Client: What surface does the binder cover on this target, a sigma24-like RNA polymerase sigma subunit from Actinomycetes?

The target sequence is MRDEAGFTDFVHDRSTALLRTAVLLVGGDRGHAEDLLQGVLERMYVRWARIEGPPEAYARRALAHAAVNRWRSRRRRPPEQPLRDPDPGGAAPGDGAATVDLRDALVRALLTLPPRQRAVLVLRYLDDLPEDEVARALGCSVGTVKSQASRGLSRLRDRSAHLEISTGGTR

The starting minibinder is EEEEEEEEKERIKDRAMHEFMNVLFDRYEQGMSKEESARILKEGFEAFDKGPYAFEAFVERIIEEAEEEEEEAAQ

Structure prediction before any mutation:
Amino acid sequence: MRDEAGFTDFVHDRSTALLRTAVLLVGGDRGHAEDLLQGVLERMYVRWARIEGPPEAYARRALAHAAVNRWRSRRRRPPEQPLRDPDPGGAAPGDGAATVDLRDALVRALLTLPPRQRAVLVLRYLDDLPEDEVARALGCSVGTVKSQASRGLSRLRDRSAHLEISTGGTR
Amino acid sequence: EEEEEEEEKERIKDRAMHEFMNVLFDRYEQGMSKEESARILKEGFEAFDKGPYAFEAFVERIIEEAEEEEEEAAQ
Repeated sequence: MRDEAGFTDFVHDRSTALLRTAVLLVGGDRGHAEDLLQGVLERMYVRWARIEGPPEAYARRALAHAAVNRWRSRRRRPPEQPLRDPDPGGAAPGDGAATVDLRDALVRALLTLPPRQRAVLVLRYLDDLPEDEVARALGCSVGTVKSQASRGLSRLRDRSAHLEISTGGTR
Repeated sequence: EEEEEEEEKERIKDRAMHEFMNVLFDRYEQGMSKEESARILKEGFEAFDKGPYAFEAFVERIIEEAEEEEEEAAQ
């Protein structure tokens, strides 16, 4: 089970879902998400025989931890103001998000949240991690996980009330 | 006693929200249109605003619909 073929099967079965988690954790940047996932998978490959418990849960915790470290490392922490105008000149549009549908209503709503609130909702509800494991992965208390989840849900609710519902589907 | 009722309502909302987000995301990955996704998200939070029992009932309905669609696709 924990052989090279097992790792290959795991990657084939789960990589799409794990990439989605990574994209949501880093705020929509597919290039950063791919780098994050690649690092996690490389570490898992080296440790494959030693991973106890479900490897998908291990991968999701590792993604969460890596995303938090990026936020804290000061290398690419987003400022309060937008980093740049819509036309930064150096970035090619669309090449970083080609496989992830950022037009989905839930994805778009999640991406409007502060990073910590988004991570809590993604890990807690989309990835089914228990609150204590979310707290461990994010380096905070269970009480903080609960408060961030409550605030994040409140913001999603407010955002969903203002969604434009296309009528073009009827015509 | 009132505090216990509030705790039960909170537990129902938490569980239903967990199920809501998972089923909505799973259905989207299975090919639900972005228009249907937006409608269900909006209707889900409208039910959430009505209270935990209404929200739970809505989520159960959405889950039932997903299971019926999977059964039909398997035929």

Consultant: It covers several helices and nearby loops, where hydrophobic side chains lie among charged ones. The starting design has no reliable placement there. All structures and binding effects we discuss are calculated, not measured. Each mutant is compared with the template, the best design so far.

Client: What does Y28F do in the binder's first helix?

Consultant: Predicted affinity rises, and this becomes the template. The binder now has a definite pose, with Phe28 against the target's Asp101, Arg103 and Asp104. Only a hydroxyl is removed, but without a starting pose the reason is unclear.

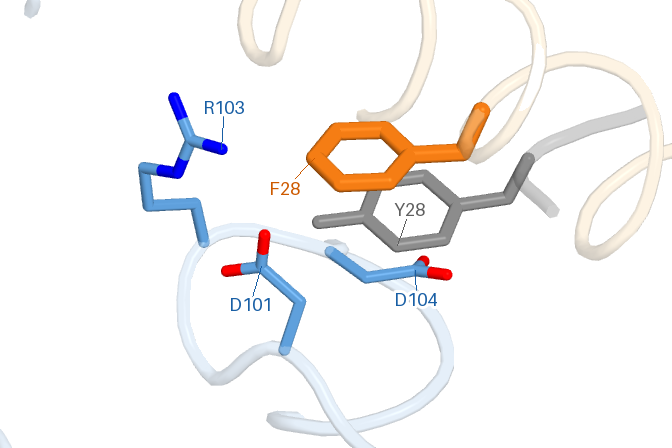
Y28F near target Asp101, Arg103 and Asp104, with the old side chain gray, the new one orange and target residues blue. These views use one predicted model apiece and draw its polar contacts as dashes; the text follows the consensus of the predictions, so the two can differ.

Client: And E35K, in the second helix?

Consultant: Predicted binding is weaker. Neither side chain contacts the target steadily, so the effect is probably indirect. Elsewhere, the binder's Asp14 and Ser37 lose hydrogen bonds to the target's Tyr125 and Ala105 backbone, respectively.

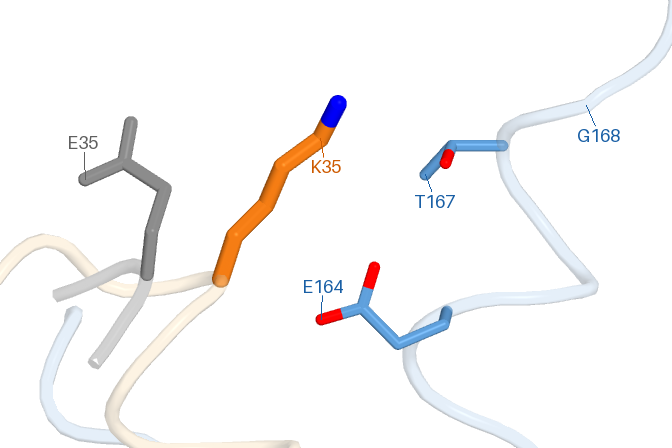
E35K with target Glu164, Thr167 and Gly168.

Client: How about N22D with F45L?

Consultant: The calculation strongly disfavors the pair, and the pose becomes uncertain. In the template, Asn22 hydrogen-bonds to the backbone of target Tyr125, and Phe45 lies against target Leu156 and Arg157. Aspartate lacks the amide's hydrogen-bond donor and leucine offers less surface; either could matter.

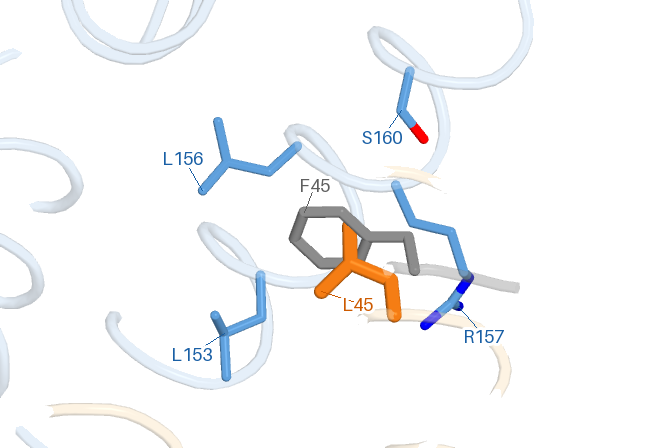
F45L with target Leu153, Leu156, Arg157 and Ser160.

Client: Suppose we combine F28A, E35Y and D49M.

Consultant: Predicted affinity falls sharply, with no dependable pose. Alanine removes the ring beside the target's Asp101 to Asp104 loop, and methionine cannot reproduce Asp49's salt bridge to target Arg157. Position 35 has no steady contact to lose, but the three effects cannot be separated.

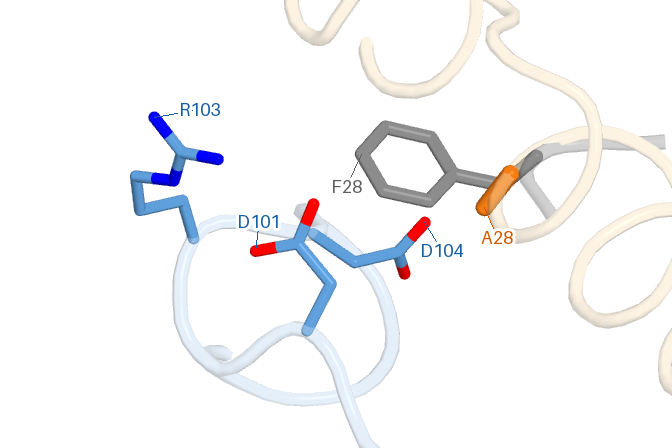
F28A with target Asp101, Arg103 and Asp104.

Client: What about D14E, M17S and L41F?

Consultant: Together they are predicted to be very harmful, leaving the placement unresolved. The template's Asp14 forms a salt bridge with target Arg124, Met17 touches Tyr125 and Leu153, and Leu41 meets Ala105, Leu106 and Ser160. Serine may leave a hydrophobic gap, while the two larger residues may fit poorly.

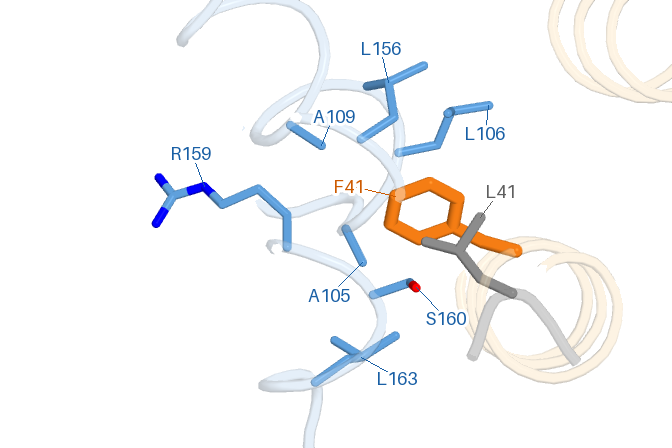
L41F with target residues including Ala105, Leu106 and Ser160.

Client: How does F25Y fare with L41E?

Consultant: Predicted affinity decreases. Tyr25 keeps the target's Arg20 and Val107 but loses Leu106 and Leu126. Glu41 also loses Leu106, and the binder's Ser37 loses its bond to Ala105. Added polarity near these leucines is a plausible cost.

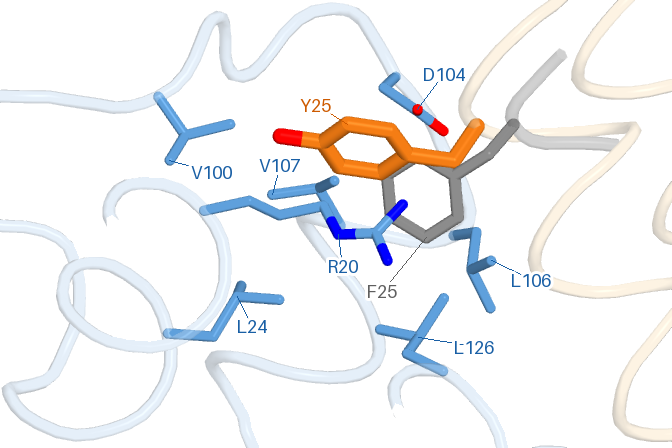
F25Y with target residues including Arg20, Leu106, Val107 and Leu126.

Client: And F45E alone?

Consultant: Predicted binding is much weaker, with no credible pose. Glutamate might seem a partner for target Arg157, but the ring it replaces covers both that residue and Leu156. I infer that this spot needs nonpolar surface more than charge.

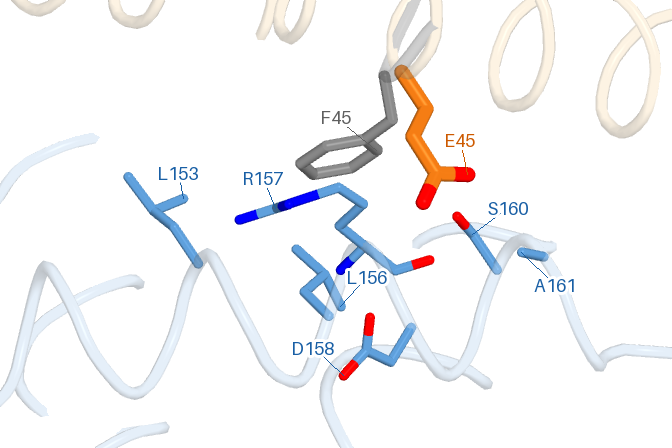
F45E laid onto the earlier design's pose, with target residues including Leu156 and Arg157.

Client: What happens with H18R?

Consultant: It is favored by the calculation and joins the template. His18 touches target Tyr125 and Asp128 and hydrogen-bonds to the Tyr125 backbone. Arginine trades that bond for a salt bridge to Asp128, which apparently outweighs the nearby positive charge of target Arg124. The binder's Phe45 also gains contact with Leu153.

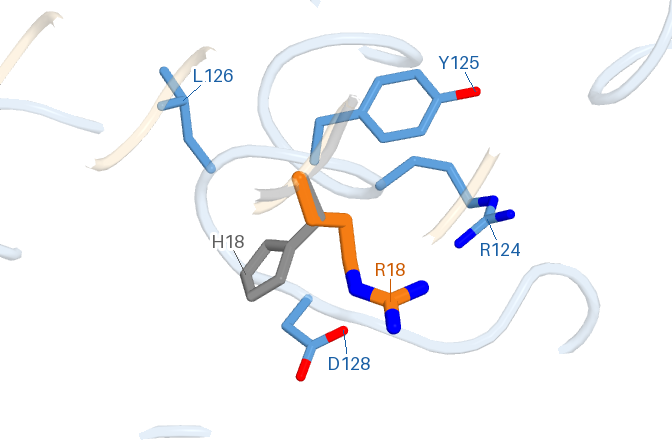
H18R with target Arg124, Tyr125, Leu126 and Asp128.

Client: What of M21W with F45L?

Consultant: Predicted affinity drops steeply, and no pose is trustworthy. Flexible Met21 fits against target Leu106 and Tyr125, where tryptophan may be too bulky. Leucine may not replace Phe45's coverage of Leu153, Leu156 and Arg157. Both F45L mutants fare badly, though neither isolates it.

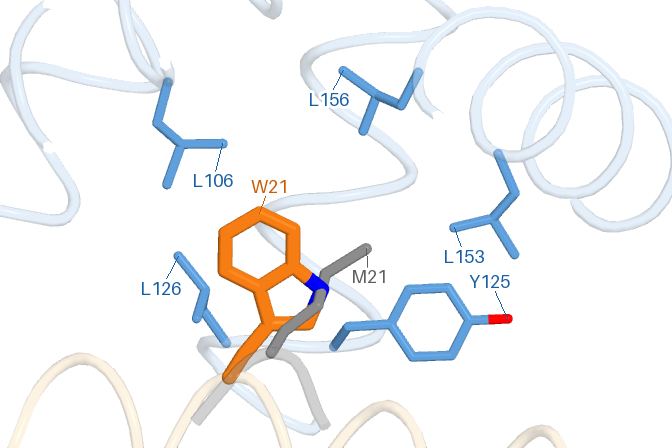
M21W with target residues including Leu106 and Tyr125.

Client: Does L24I change anything?

Consultant: It is predicted to be harmful. Both isomers touch target Leu106, so the contacts do not explain the result. Isoleucine's branch near the backbone may suit this helix less well.

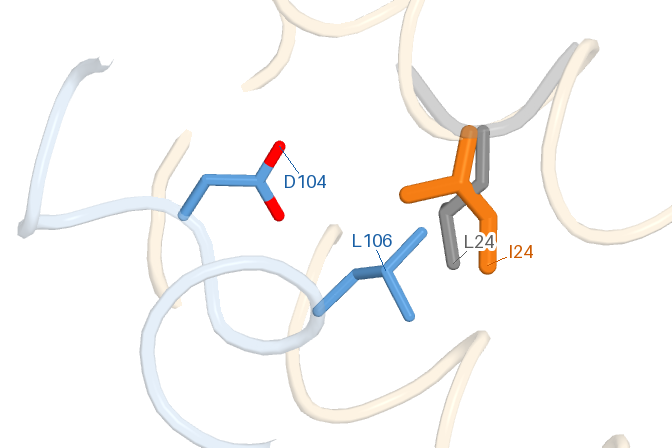
L24I with target Asp104 and Leu106.

Client: And D14Y with F25A?

Consultant: Predicted binding is far weaker. Tyr14 hydrogen-bonds to target Asp128 and the Arg124 backbone, but gives up the Arg124 salt bridge. Ala25 only grazes Asp104, whereas phenylalanine reaches Arg20, Leu106, Val107 and Leu126. The new bonds seem unable to offset these losses.

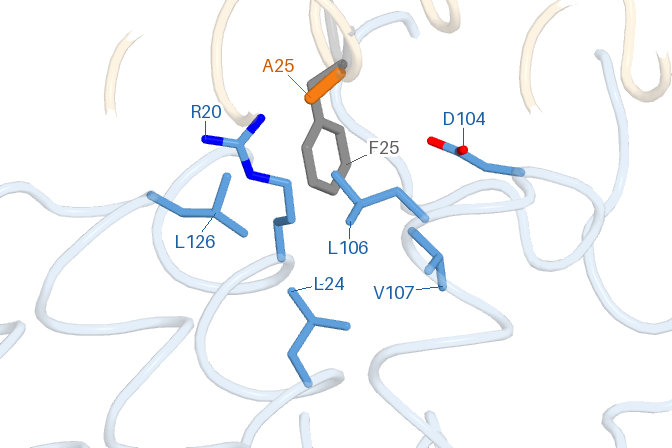
F25A with target residues including Arg20, Asp104, Leu106 and Leu126.

Client: How do N22Q, F25V and E29D do together?

Consultant: Predicted affinity increases, and all three enter the template. Gln22 keeps the backbone bond to target Tyr125 but stops touching Leu126, and Asp29 keeps Glu29's salt bridge to Arg20. Val25 retains only Arg20 and Leu126, so a ring appears dispensable there. The contacts do not account for the gain, and no single substitution can take credit.

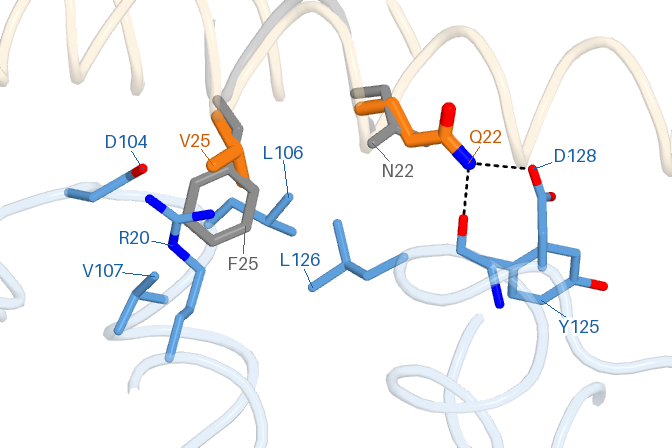
F25V and N22Q with target residues including Arg20, Tyr125 and Leu126.

Client: What if R18H accompanies A38I?

Consultant: The pair is heavily disfavored by the calculation. Histidine regains the Tyr125 backbone bond but loses the salt bridge to target Asp128. Ile38 presses on Ala105, Leu163 and Glu164, where alanine makes little contact, and the binder's Ser37 loses a hydrogen bond to Asp104. The lost charge fits the earlier comparison at 18, though crowding at 38 may contribute.

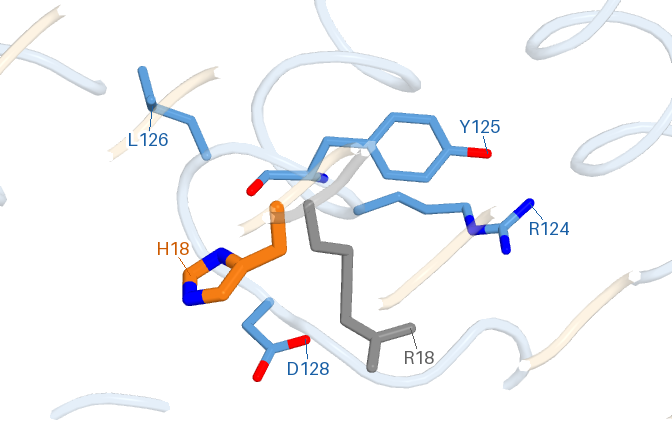
R18H with target Arg124, Tyr125, Leu126 and Asp128.

Client: And R18Y with F28V?

Consultant: Predicted affinity falls greatly, and the placement is unreliable. Tyrosine cannot form Arg18's salt bridge to target Asp128, and valine probably reaches less of the Asp101 to Asp104 loop than phenylalanine does.

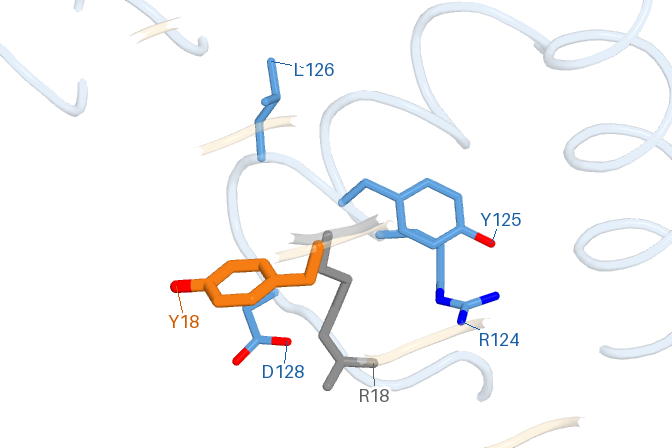
R18Y with target Arg124, Tyr125, Leu126 and Asp128.

Client: What about L24I with F28R?

Consultant: Predicted binding is stronger, and both are carried into the template. Arg28 replaces ring packing with salt bridges to target Asp101 and Asp104, while Ile24 still touches Leu106. In the second helix, Leu41, Lys42 and Phe45 gain contacts with target Leu163, Ile165 and Ser160, respectively. Since L24I alone is disfavored, arginine is the likelier cause, although that comparison uses an earlier template.

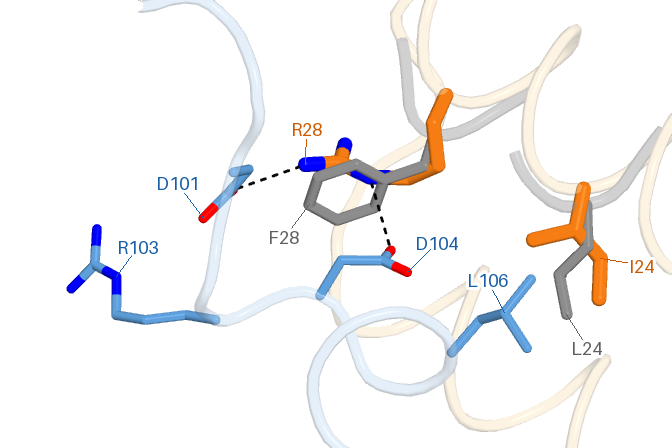
F28R and L24I with target Asp101, Arg103, Asp104 and Leu106.

Client: How does K34P fare with E72A?

Consultant: Predicted affinity decreases. Lys34 lies against target Arg103 despite their like charges, whereas proline scarcely reaches it and may disturb the helix. Position 72, in the third helix, has no steady contact either way. The binder's Leu41 trades Leu163 for Ser160, which Phe45 loses, suggesting a shifted fit.

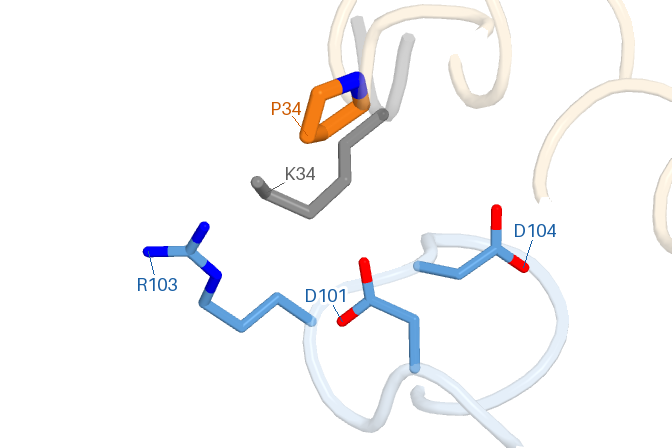
K34P with target Asp101, Arg103 and Asp104.

Client: And R18K, R28N and D49N?

Consultant: The combination is predicted to be harmful. Lys18 keeps the salt bridge to target Asp128 but packs against it less and sits near positive Arg124. Asn28 replaces two salt bridges with a hydrogen bond to Asp104, and Asn49 likewise only hydrogen-bonds to Arg157. Lost charge pairing is a likely explanation.

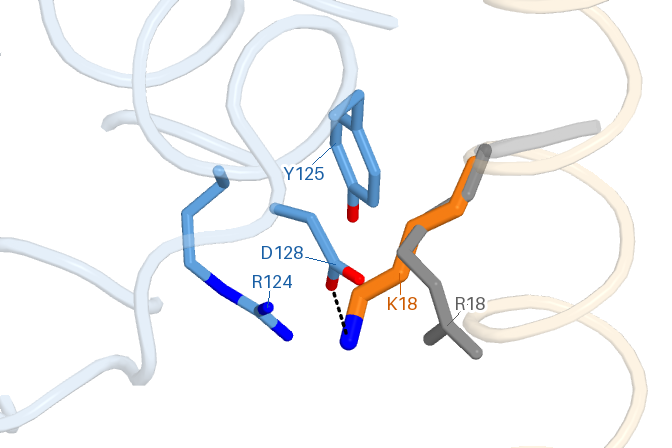
R18K with target Arg124, Tyr125 and Asp128.

Client: What does D29P do with F45D?

Consultant: Predicted binding is much weaker, without a convincing pose. Proline removes the salt bridge to target Arg20 and may distort the first helix. Aspartate replaces the ring covering Leu156, Arg157 and Ser160 with a charge, echoing F45E.

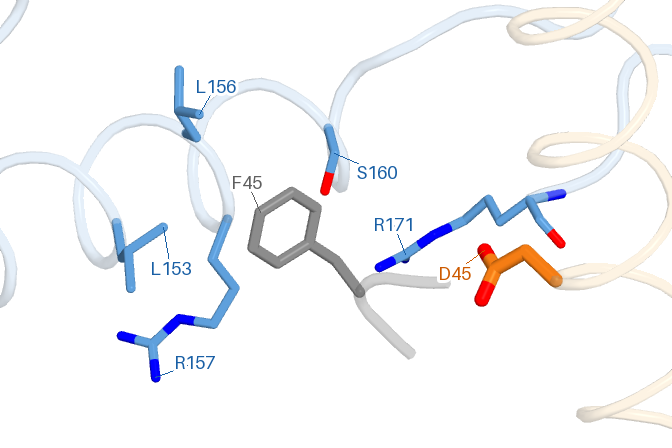
F45D laid onto the earlier design's pose, with target residues including Leu156, Arg157 and Ser160.

Client: Which design is best overall?

Consultant: The one carrying H18R, N22Q, L24I, F25V, Y28R and E29D. Its predicted binding is far stronger than the start's, and its interface is modelled with confidence.

Its sequence is EEEEEEEEKERIKDRAMREFMQVIVDRRDQGMSKEESARILKEGFEAFDKGPYAFEAFVERIIEEAEEEEEEAAQ

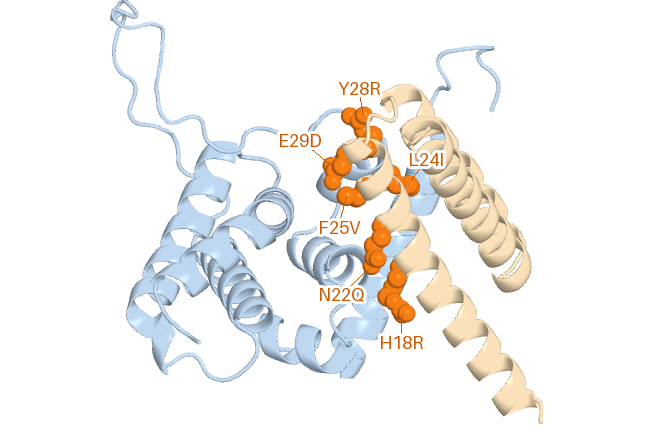
The final complex, with the target pale blue, the binder pale orange and side chains that differ from the start as orange spheres.

Client: So what does this target want from a binder?

Consultant: The predictions favor a hydrophobic center edged with complementary charges. The binder's Met17, Met21, Ile24 and Leu41 cover a patch that includes target Leu106, Tyr125, Leu126 and Leu153. Phe45 covers Leu156 and Arg157, and a modest valine suffices at 25.

Around them, the predictions favor binder arginines at 18, facing Asp128, and 28, facing Asp101 and Asp104. Aspartates at 14, 29 and 49 pair with target Arg124, Arg20 and Arg157. An amide at 22 and Lys42 supply hydrogen bonds to the target's backbone.

They disfavor acids at 41 or 45, neutralizing the paired charges, alanine at 25, extra bulk at 21, 38 or 41, and proline at 29 or 34. Most of these cautions come from combined substitutions, so they are less certain than the one against glutamate at 45.